# Nanobody variants against an archaeal TRASH domain-containing protein

The nanobody covers a surface made of the end of a helix, the loop that follows it and neighbouring strands. The target, a TRASH domain-containing protein from Archaea, presents acidic side chains on that helix and aromatic ones on the strands.

Target sequence: MRSITISWLGWREVDSLRVPEKGCALCEATWGDYWEDVEGQRMFFCCDICAVEFKNMIREIKDQTGWNIIDEIKMTGDYRGRDCIALRNSEKYHFFIRFGSRGQIEAFMAKIG

Starting nanobody: EVQLVESGGGLVQAGGSLRLSCAASGFTVSLNKMGWYRQAPGKQRVVVASIAVNGNTKYSNSVKGRFTISRDNAKNTVYLQMNSLKPEDTAVYYCAKKLALSVIGYSEKDFYWGQGTQVTVSS

Co-folded model of the target and the binder:
């Protein structure tokens, strides 16, 4: 089971003509060509559904926590569900998330870390 | 199972105060955004106040400065202190926690709701 870490700390220049070595921001697939701006950063996704999933997750984290900015998200798991940690400064928010076939959140559960 | 039980409603004169309580079970209040909503006769249910995990609060413009949302994590309970009540505040008040079925829009089926508590403000 792989861990994916996404960080918004610091500026990054990306070449959107080239698939990143780590692949899709949500599932790490290295095929596809879907790029989208998320939180002011150009990000690669294997498809539009993964981009929708990721944006829905970002929105839910901010809504639940009250944060205006997310510094980092670490995700462990796959389509069956992911155990995640979101970071803002020194604060951590632990949660489980699972997505449906159209990118909607099917389950979201805050966890004690 | 998630349960939310509102209490503290009643009849009060304009200018008066009430404190609503929402006892929660089946989840941890301090780890979830919580909200108060109200529904006046013949109108849609609308948000009144919310409190996020980090403690940040938001209020509708109609209640800002008069109502205060708070929580007691040891009692797993959310409160709404309502001061300077007006007849326009008359409604059934609901405590709510969002279901994780949709984050794009608002729908009543996307929330766990309590049974509601009636607040009636007379002139």
């Amino acid at each position: 089971m792989r861990s994916i870490t996404i960080s918004w700390l610091g500026w990054r220049e990306v070449d959107s003509l080239r698939v990143p070595e780590k692949g899709c921001a949500l599932c790490e697939a290295t095929w596809g060509d879907y790029w989208e701006d998320v939180e002011g950063q150009r990000m690669f996704f294997c498809c539009d559904i993964c981009a929708v999933e990721f944006k829905n997750m970002i929105r839910e984290i901010k809504d639940q926590t009250g944060w205006n900015i997310i510094d980092e998200i670490k995700m462990t798991g796959d389509y069956r569900g992911r155990d995640c940690i979101a970071l803002r400064n020194s604060e951590k928010y632990h949660f489980f998330i699972r997505f449906g076939s159209r990118g909607q959140i099917e389950a979201f559960m805050a966890k004690i870390g | 199972e998630v349960q939310l039980v509102e209490s503290g409603g009643g009849l009060v004169q304009a200018g008066g105060s009430l404190r609503l309580s929402c006892a929660a079970s089946g989840f941890t209040v301090s780890l979830n955004k919580m909200g108060w909503y109200r529904q006046a006769p013949g109108k849609q249910r609308v948000v009144v106040a919310s409190i996020a995990v980090n403690g940040n609060t938001k209020y509708s413009n109609s209640v800002k400065g008069r109502f205060t949302i708070s929580r007691d994590n040891a009692k797993n309970t959310v409160y709404l202190q309502m001061n300077s009540l007006k007849p326009e505040d008359t409604a059934v008040y609901y405590c709510a926690k969002k279901l994780a079925l949709s984050v794009i829009g608002y729908s009543e089926k996307d929330f766990y709701w309590g049974q509601g508590t009636q607040v009636t403000v007379s002139s």

Structures and binding changes alike are computed for each variant, not measured. Each mutant is built on and compared with the parent, the best design so far. Numbering is sequential along each chain and follows no antibody scheme.

## L101Y

Binder Leu101, in CDR3, only grazes target Ile105 and Glu106. Compared with the parent, the mutant shows essentially no change in predicted affinity. Tyr101 rests against Glu106, and binder Ala100 and Ser102 pick up contacts, without evident benefit. The parent stays.

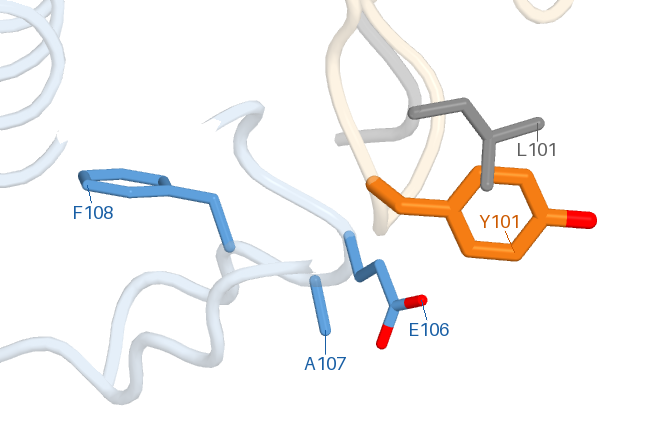
L101Y near target Glu106, Ala107 and Phe108, with the parent laid onto the new pose, the old side chain gray, the new one orange and target residues blue. These views use one predicted model apiece and draw its polar contacts as dashes; the description keeps to bonds found in a majority of the models.

## A52Q

Binder Ala52, in CDR2, makes only glancing contact with target Asp63 through Gly66. The change boosts predicted affinity and is carried forward. Gln52 hydrogen-bonds to the Asp63 backbone and lies against Gly66. Its longer, polar side chain probably spans a gap that alanine cannot.

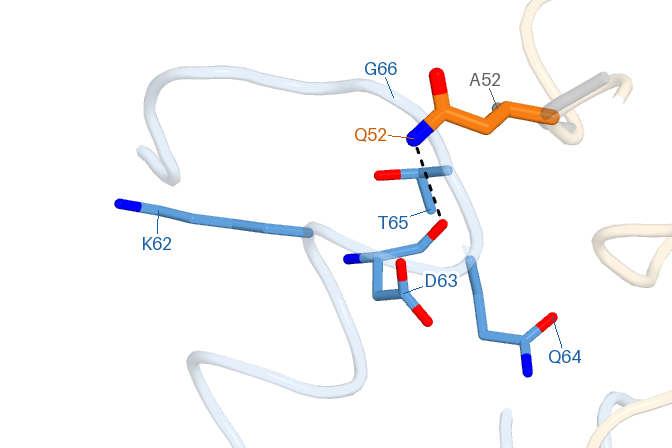
A52Q beside target Lys62 through Gly66.

## N32Y

Binder Asn32, in CDR1, lightly brushes target Gln64 and Ala110. Predicted affinity goes up, and this mutant becomes the parent. Tyr32 packs against target Phe108 and Ala110 and hydrogen-bonds to the Ala110 backbone, while binder Lys98 gains contact with Gln64. Tyrosine seems to suit a strand offering both nonpolar side chains and an available backbone group.

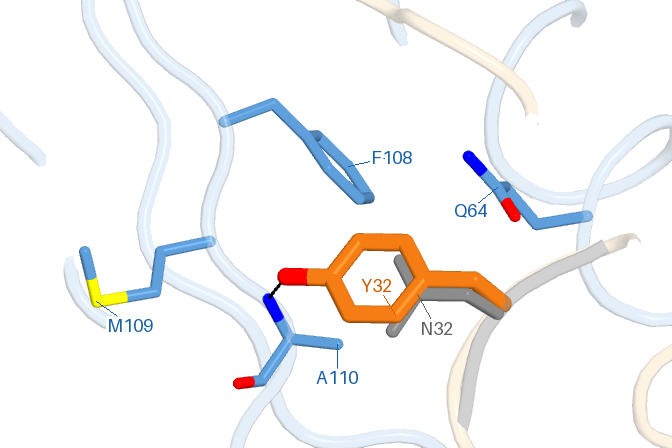
N32Y with target Gln64, Phe108, Met109 and Ala110.

## L101Y on the Tyr32 parent

Binder Leu101 now grazes only target Ile105. Per the prediction, L101Y appears to be neutral. This time Tyr101 makes a backbone hydrogen bond with target Glu60; the differing contacts suggest that it has no strongly preferred site. The change is not kept.

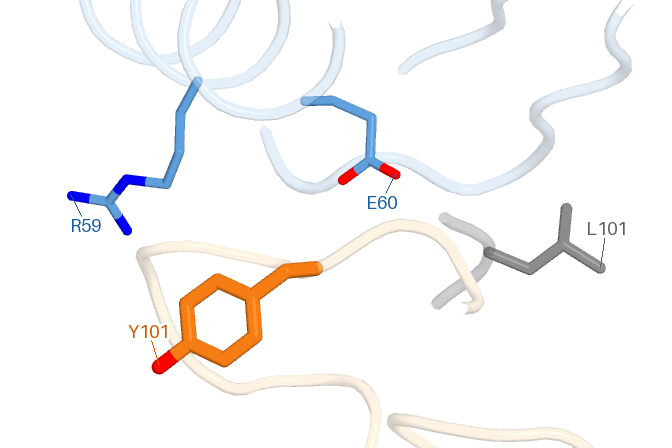
L101Y near target Arg59 and Glu60, with the parent laid onto the new pose.

## Y32N and V53F

Binder Tyr32 sits on target Phe108 and Ala110. Binder Val53, in CDR2, touches target Gln64, Thr65 and Tyr93 and pairs backbones with Gln64. Relative to the parent, the double mutant loses predicted affinity and is dropped. Asn32 hardly reaches the strand, while Phe53 keeps the backbone bond but loses packing against Gln64. Undoing the helpful tyrosine is a likely cause, though this mutant does not separate the changes.

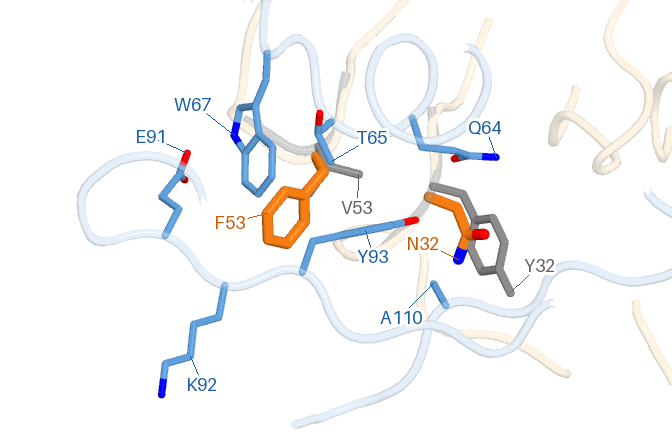
Y32N and V53F among target residues including Gln64, Thr65, Tyr93 and Ala110.

## L99K

Binder Leu99, in CDR3, scarcely reaches target Glu60. The change spares predicted affinity, and the parent stays. Lys99 finds no lasting partner, and binder Lys98 loses its packing against target Gln64. Adding positive charge near the acidic helix is apparently not enough.

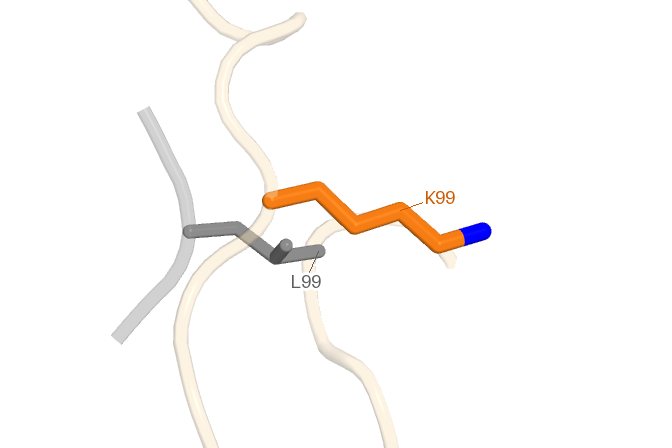
L99K, with no target residue close enough to draw.

## Y32L

Binder Tyr32 contacts target Phe108 and bonds to the backbone of target Ala110. With leucine, predicted affinity is sharply down, so tyrosine stays. Leu32 still touches Ala110 but supplies neither the Phe108 contact nor the hydrogen bond. Hydrophobicity alone seems insufficient here.

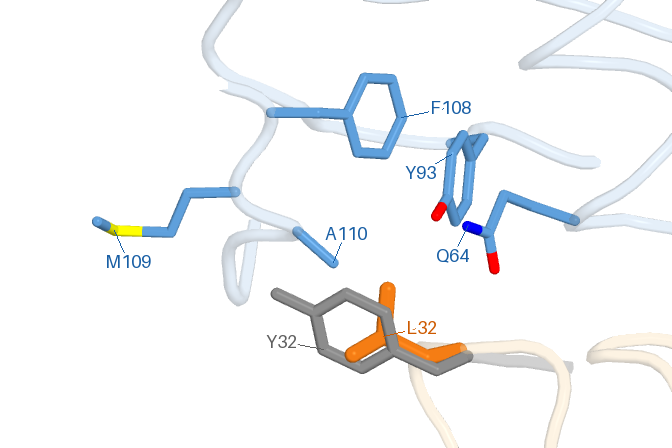
Y32L with target Gln64, Tyr93 and Phe108 through Ala110.

## N54H and L101G

Binder Asn54, in CDR2, hydrogen-bonds to the backbone of target Thr65 and Gly66, while binder Leu101 skims target Ile105. In the model, the pair appears to compromise binding and is not kept. His54 trades those bonds for one to the target Lys92 backbone, and Gly101 makes a backbone bond with target Glu60. Binder Gln52 also loses its bond to target Asp63. A disturbed CDR2 network or a more flexible CDR3 could be responsible.

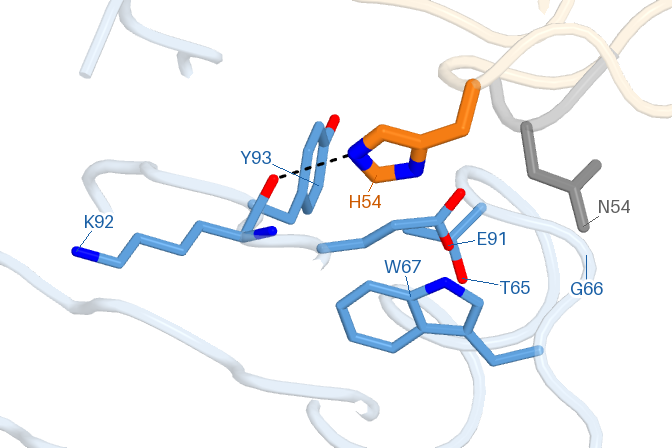
N54H with target Thr65 through Trp67 and Glu91 through Tyr93.

## L31N

Binder Leu31, in CDR1, lies against target Ala110, Lys111 and Ile112 and has a backbone hydrogen bond with target Tyr93. Compared with the parent, the mutant shows a loss of predicted affinity and is set aside. Asn31 retains the bond and the Ala110 contact but loses Lys111 and Ile112. A small amide probably covers this patch less well than leucine.

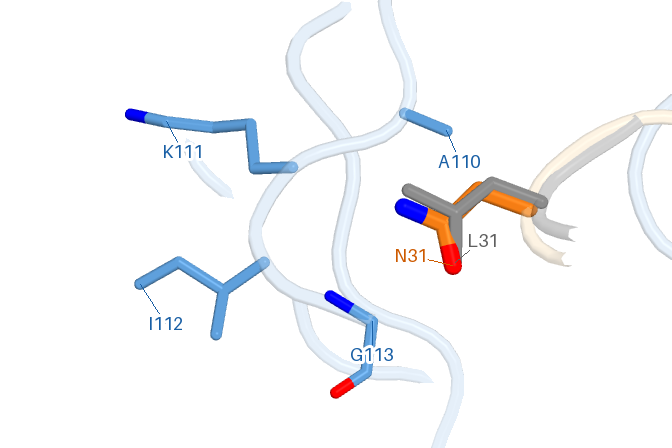
L31N beside target Ala110 through Gly113.

## K33G

Binder Lys33, in CDR1, forms a salt bridge with target Asp63 and a backbone hydrogen bond with target Gln64, packing against both. The change severely compromises predicted affinity and is discarded. The mutant cannot be placed reliably on the target, which suggests that the lysine anchors the complex, although glycine may also loosen the loop.

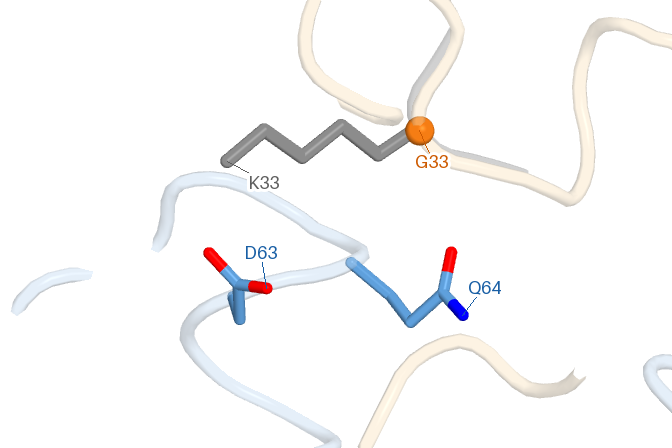
K33G laid onto the parent's pose, beside target Asp63 and Gln64.

## V53L

Binder Val53 nestles among target Gln64, Thr65 and Tyr93. Predicted affinity is far down with leucine, and the parent stays. Leu53 loses packing against Gln64 but preserves the backbone bond and the other contacts. So small a difference does not explain so large a drop.

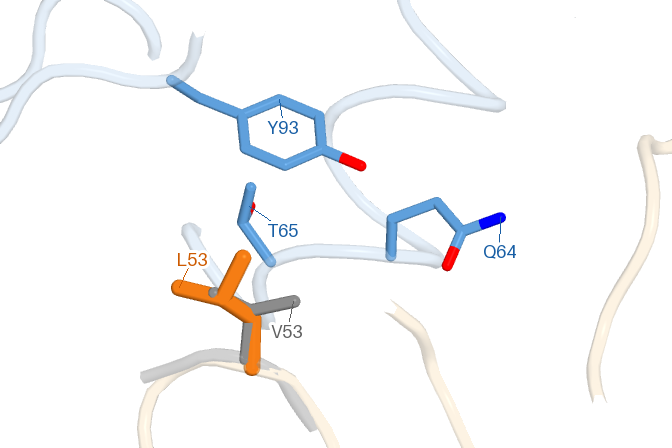
V53L with target Gln64, Thr65 and Tyr93.

## K33H

Binder Lys33 pairs its charge with target Asp63 and touches target Gln64. Per the prediction, histidine appears to compromise binding greatly, and it is not kept. The nanobody shifts, leaving His33 just brushing target Trp31 and Cys47, and binder Lys98 loses its own bridge to Asp63. Shorter and mostly uncharged, histidine probably cannot hold the acidic helix.

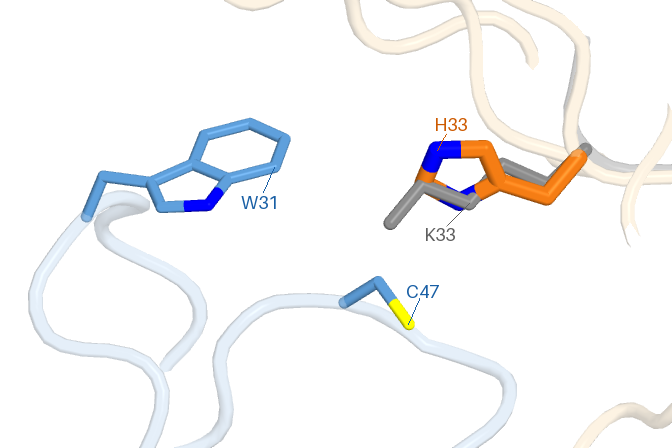
K33H near target Trp31 and Cys47, with the parent laid onto the new pose.

## K33S

A small hydroxyl side chain replaces binder Lys33, the partner of target Asp63 and Gln64. Against the parent, the mutant shows a large loss of predicted affinity, and no dependable binding arrangement emerges. Lysine stays; all three replacements point to a need for its reach and charge.

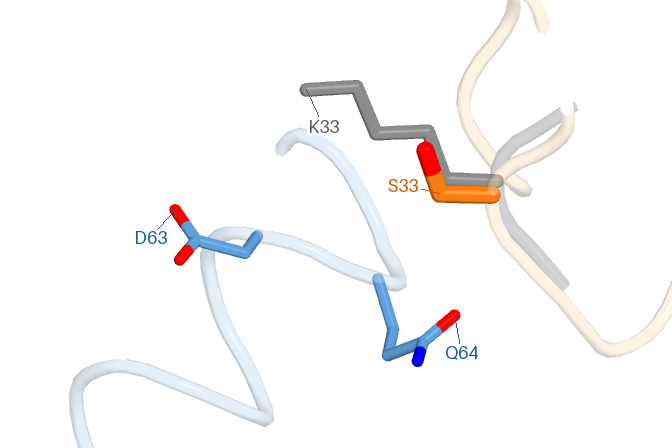
K33S with target Asp63 and Gln64.

## L101F and F111Y

In the binder's CDR3, Leu101 grazes target Ile105, and Phe111 has no steady contact with the target. Together the changes boost predicted affinity, and both enter the parent. Phe101 lies across target Arg59, Glu60 and Asp63, with a backbone hydrogen bond to Glu60, while Tyr111 remains without a stable partner. Binder Leu99 gains a backbone bond with target Gln64, and binder Val103 meets target Gln104. The ring may help seat CDR3 on the helix, but neither change is tested alone, and tyrosine at 101 brings no gain on earlier parents.

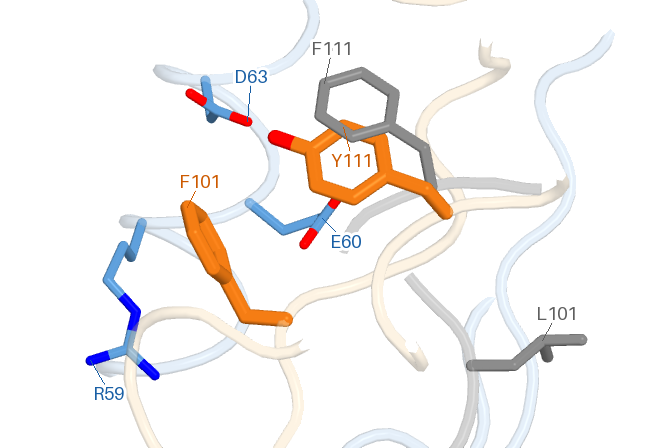
L101F and F111Y with target Arg59, Glu60 and Asp63, the parent laid onto the new pose.

## Y32G

Binder Tyr32 still covers target Phe108 and Ala110. Predicted affinity falls steeply with glycine, so the parent stays. Gly32 only skims target Gln64, and binder Leu31 and Val53 lose some packing too. The ring probably supports its neighbours as well as making its own contacts.

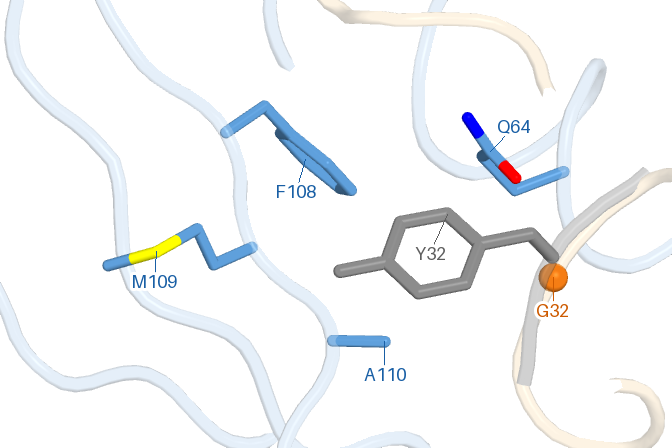
Y32G with target Gln64 and Phe108 through Ala110.

## K98V

Binder Lys98, in CDR3, forms salt bridges with target Glu60 and Asp63 and touches target Gln64. In the model, K98V appears to weaken binding severely, and it is dropped. Val98 makes only a backbone bond with Gln64, the pose moves, and binder Tyr32 leaves target Phe108. Lost charge pairing is the likely cause.

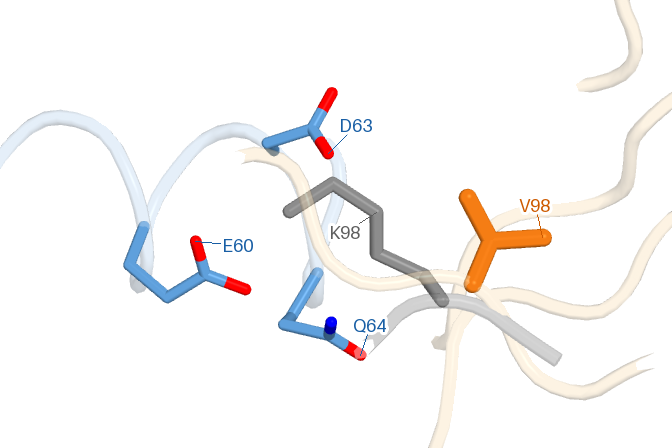
K98V with target Glu60, Asp63 and Gln64.

## V53F

Binder Val53, which contacts target Gln64, Thr65 and Tyr93, now becomes phenylalanine with no accompanying change. The mutant shows about the same predicted affinity as the parent, which stays. Phe53 makes the same contacts as Leu53, so bulk alone cannot explain the leucine result. New contacts from binder Asn54 to target Trp67 and binder Asn56 to target Gly66 may compensate. The result also hints that Y32N drives the earlier double mutant's loss, though the parents differ.

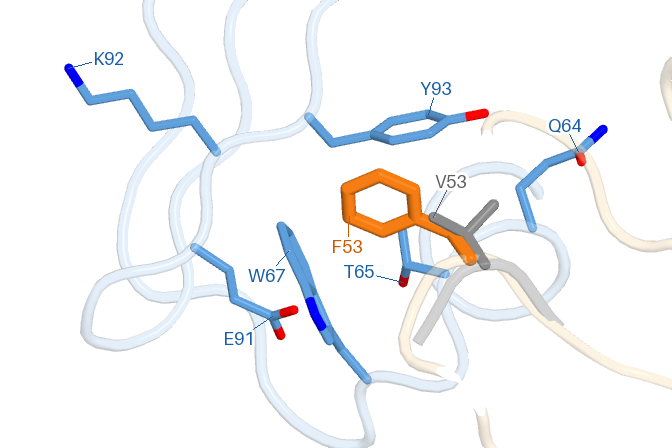
V53F among target residues including Gln64, Thr65, Trp67 and Tyr93.

## L99D

Binder Leu99 now has a backbone hydrogen bond with target Gln64. The change compromises predicted affinity and is not kept. Asp99 loses that bond and sits at the edge of target Glu60, while binder Phe101 loses its bond to Glu60 and its contact with target Arg59. Repulsion from the acidic helix plausibly displaces CDR3.

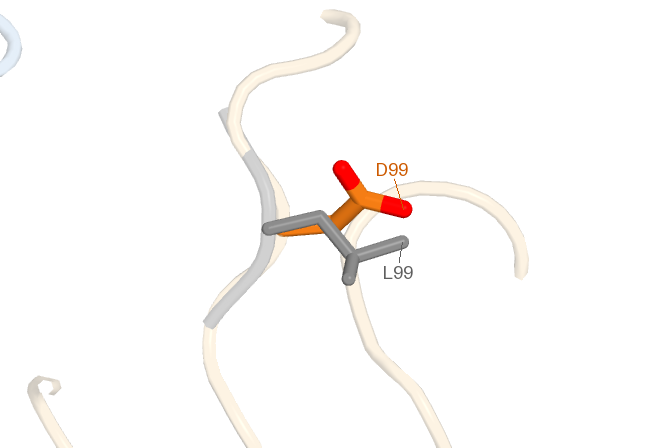
L99D, with no target residue close enough to draw.

## Q52T and L99K

Binder Gln52 bonds to the target Asp63 backbone and touches target Gly66; binder Leu99 has its backbone bond with target Gln64. Predicted affinity is down for the pair, and the parent stays. Thr52 bonds to the target Thr65 backbone instead, and Lys99 has no steady partner. L99K is neutral on an earlier parent, but Leu99 lacks the Gln64 bond there, so either change may contribute.

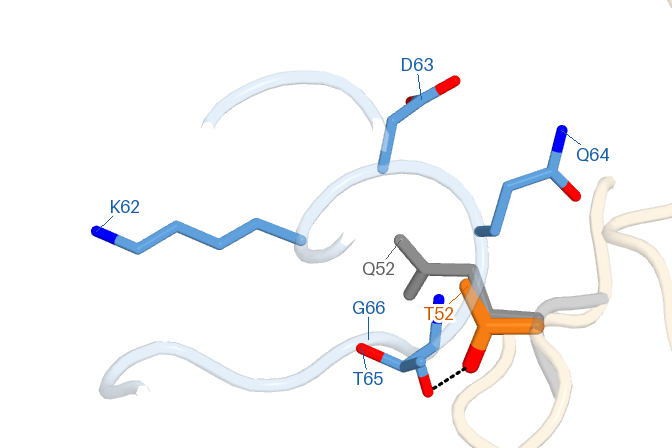
Q52T beside target Lys62 through Gly66.

## A52Q, N32Y, L101F and F111Y together

The top-ranked variant carries these four changes. Its interface is modelled with confidence, and its predicted binding is far better than that of the starting nanobody.

Final sequence: EVQLVESGGGLVQAGGSLRLSCAASGFTVSLYKMGWYRQAPGKQRVVVASIQVNGNTKYSNSVKGRFTISRDNAKNTVYLQMNSLKPEDTAVYYCAKKLAFSVIGYSEKDYYWGQGTQVTVSS

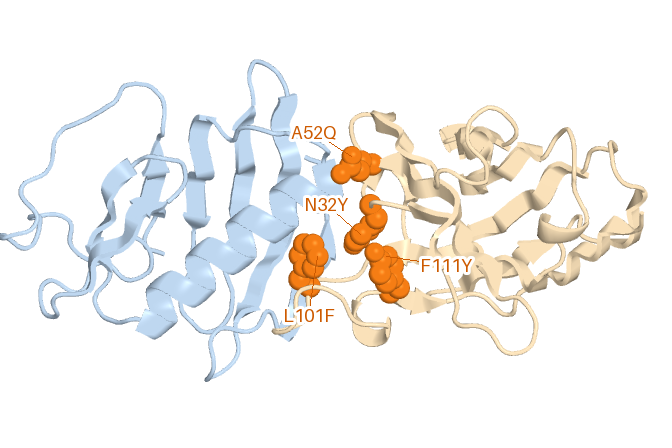
The whole final complex, with the target pale blue, the binder pale orange and the side chains that differ from the start as orange spheres.

## What the predictions favor

At the target's acidic helix, the predictions favor long, positive side chains: binder Lys33 against target Asp63, and binder Lys98 against target Glu60 and Asp63. On the target stretch from Phe108 to Ile112, they favor binder Tyr32, combining a ring with a hydrogen bond, beside nonpolar Leu31.

Where the target helix turns into a loop, the binder amides Gln52 and Asn54 suit the exposed backbone. Between them, position 53 accepts valine or, on the final parent, phenylalanine. In CDR3, Phe101 is favored together with Tyr111, their separate contributions unknown.

The predictions argue against giving up either binder lysine, shrinking Tyr32, or placing asparagine at 31, leucine at 53 or aspartate at 99.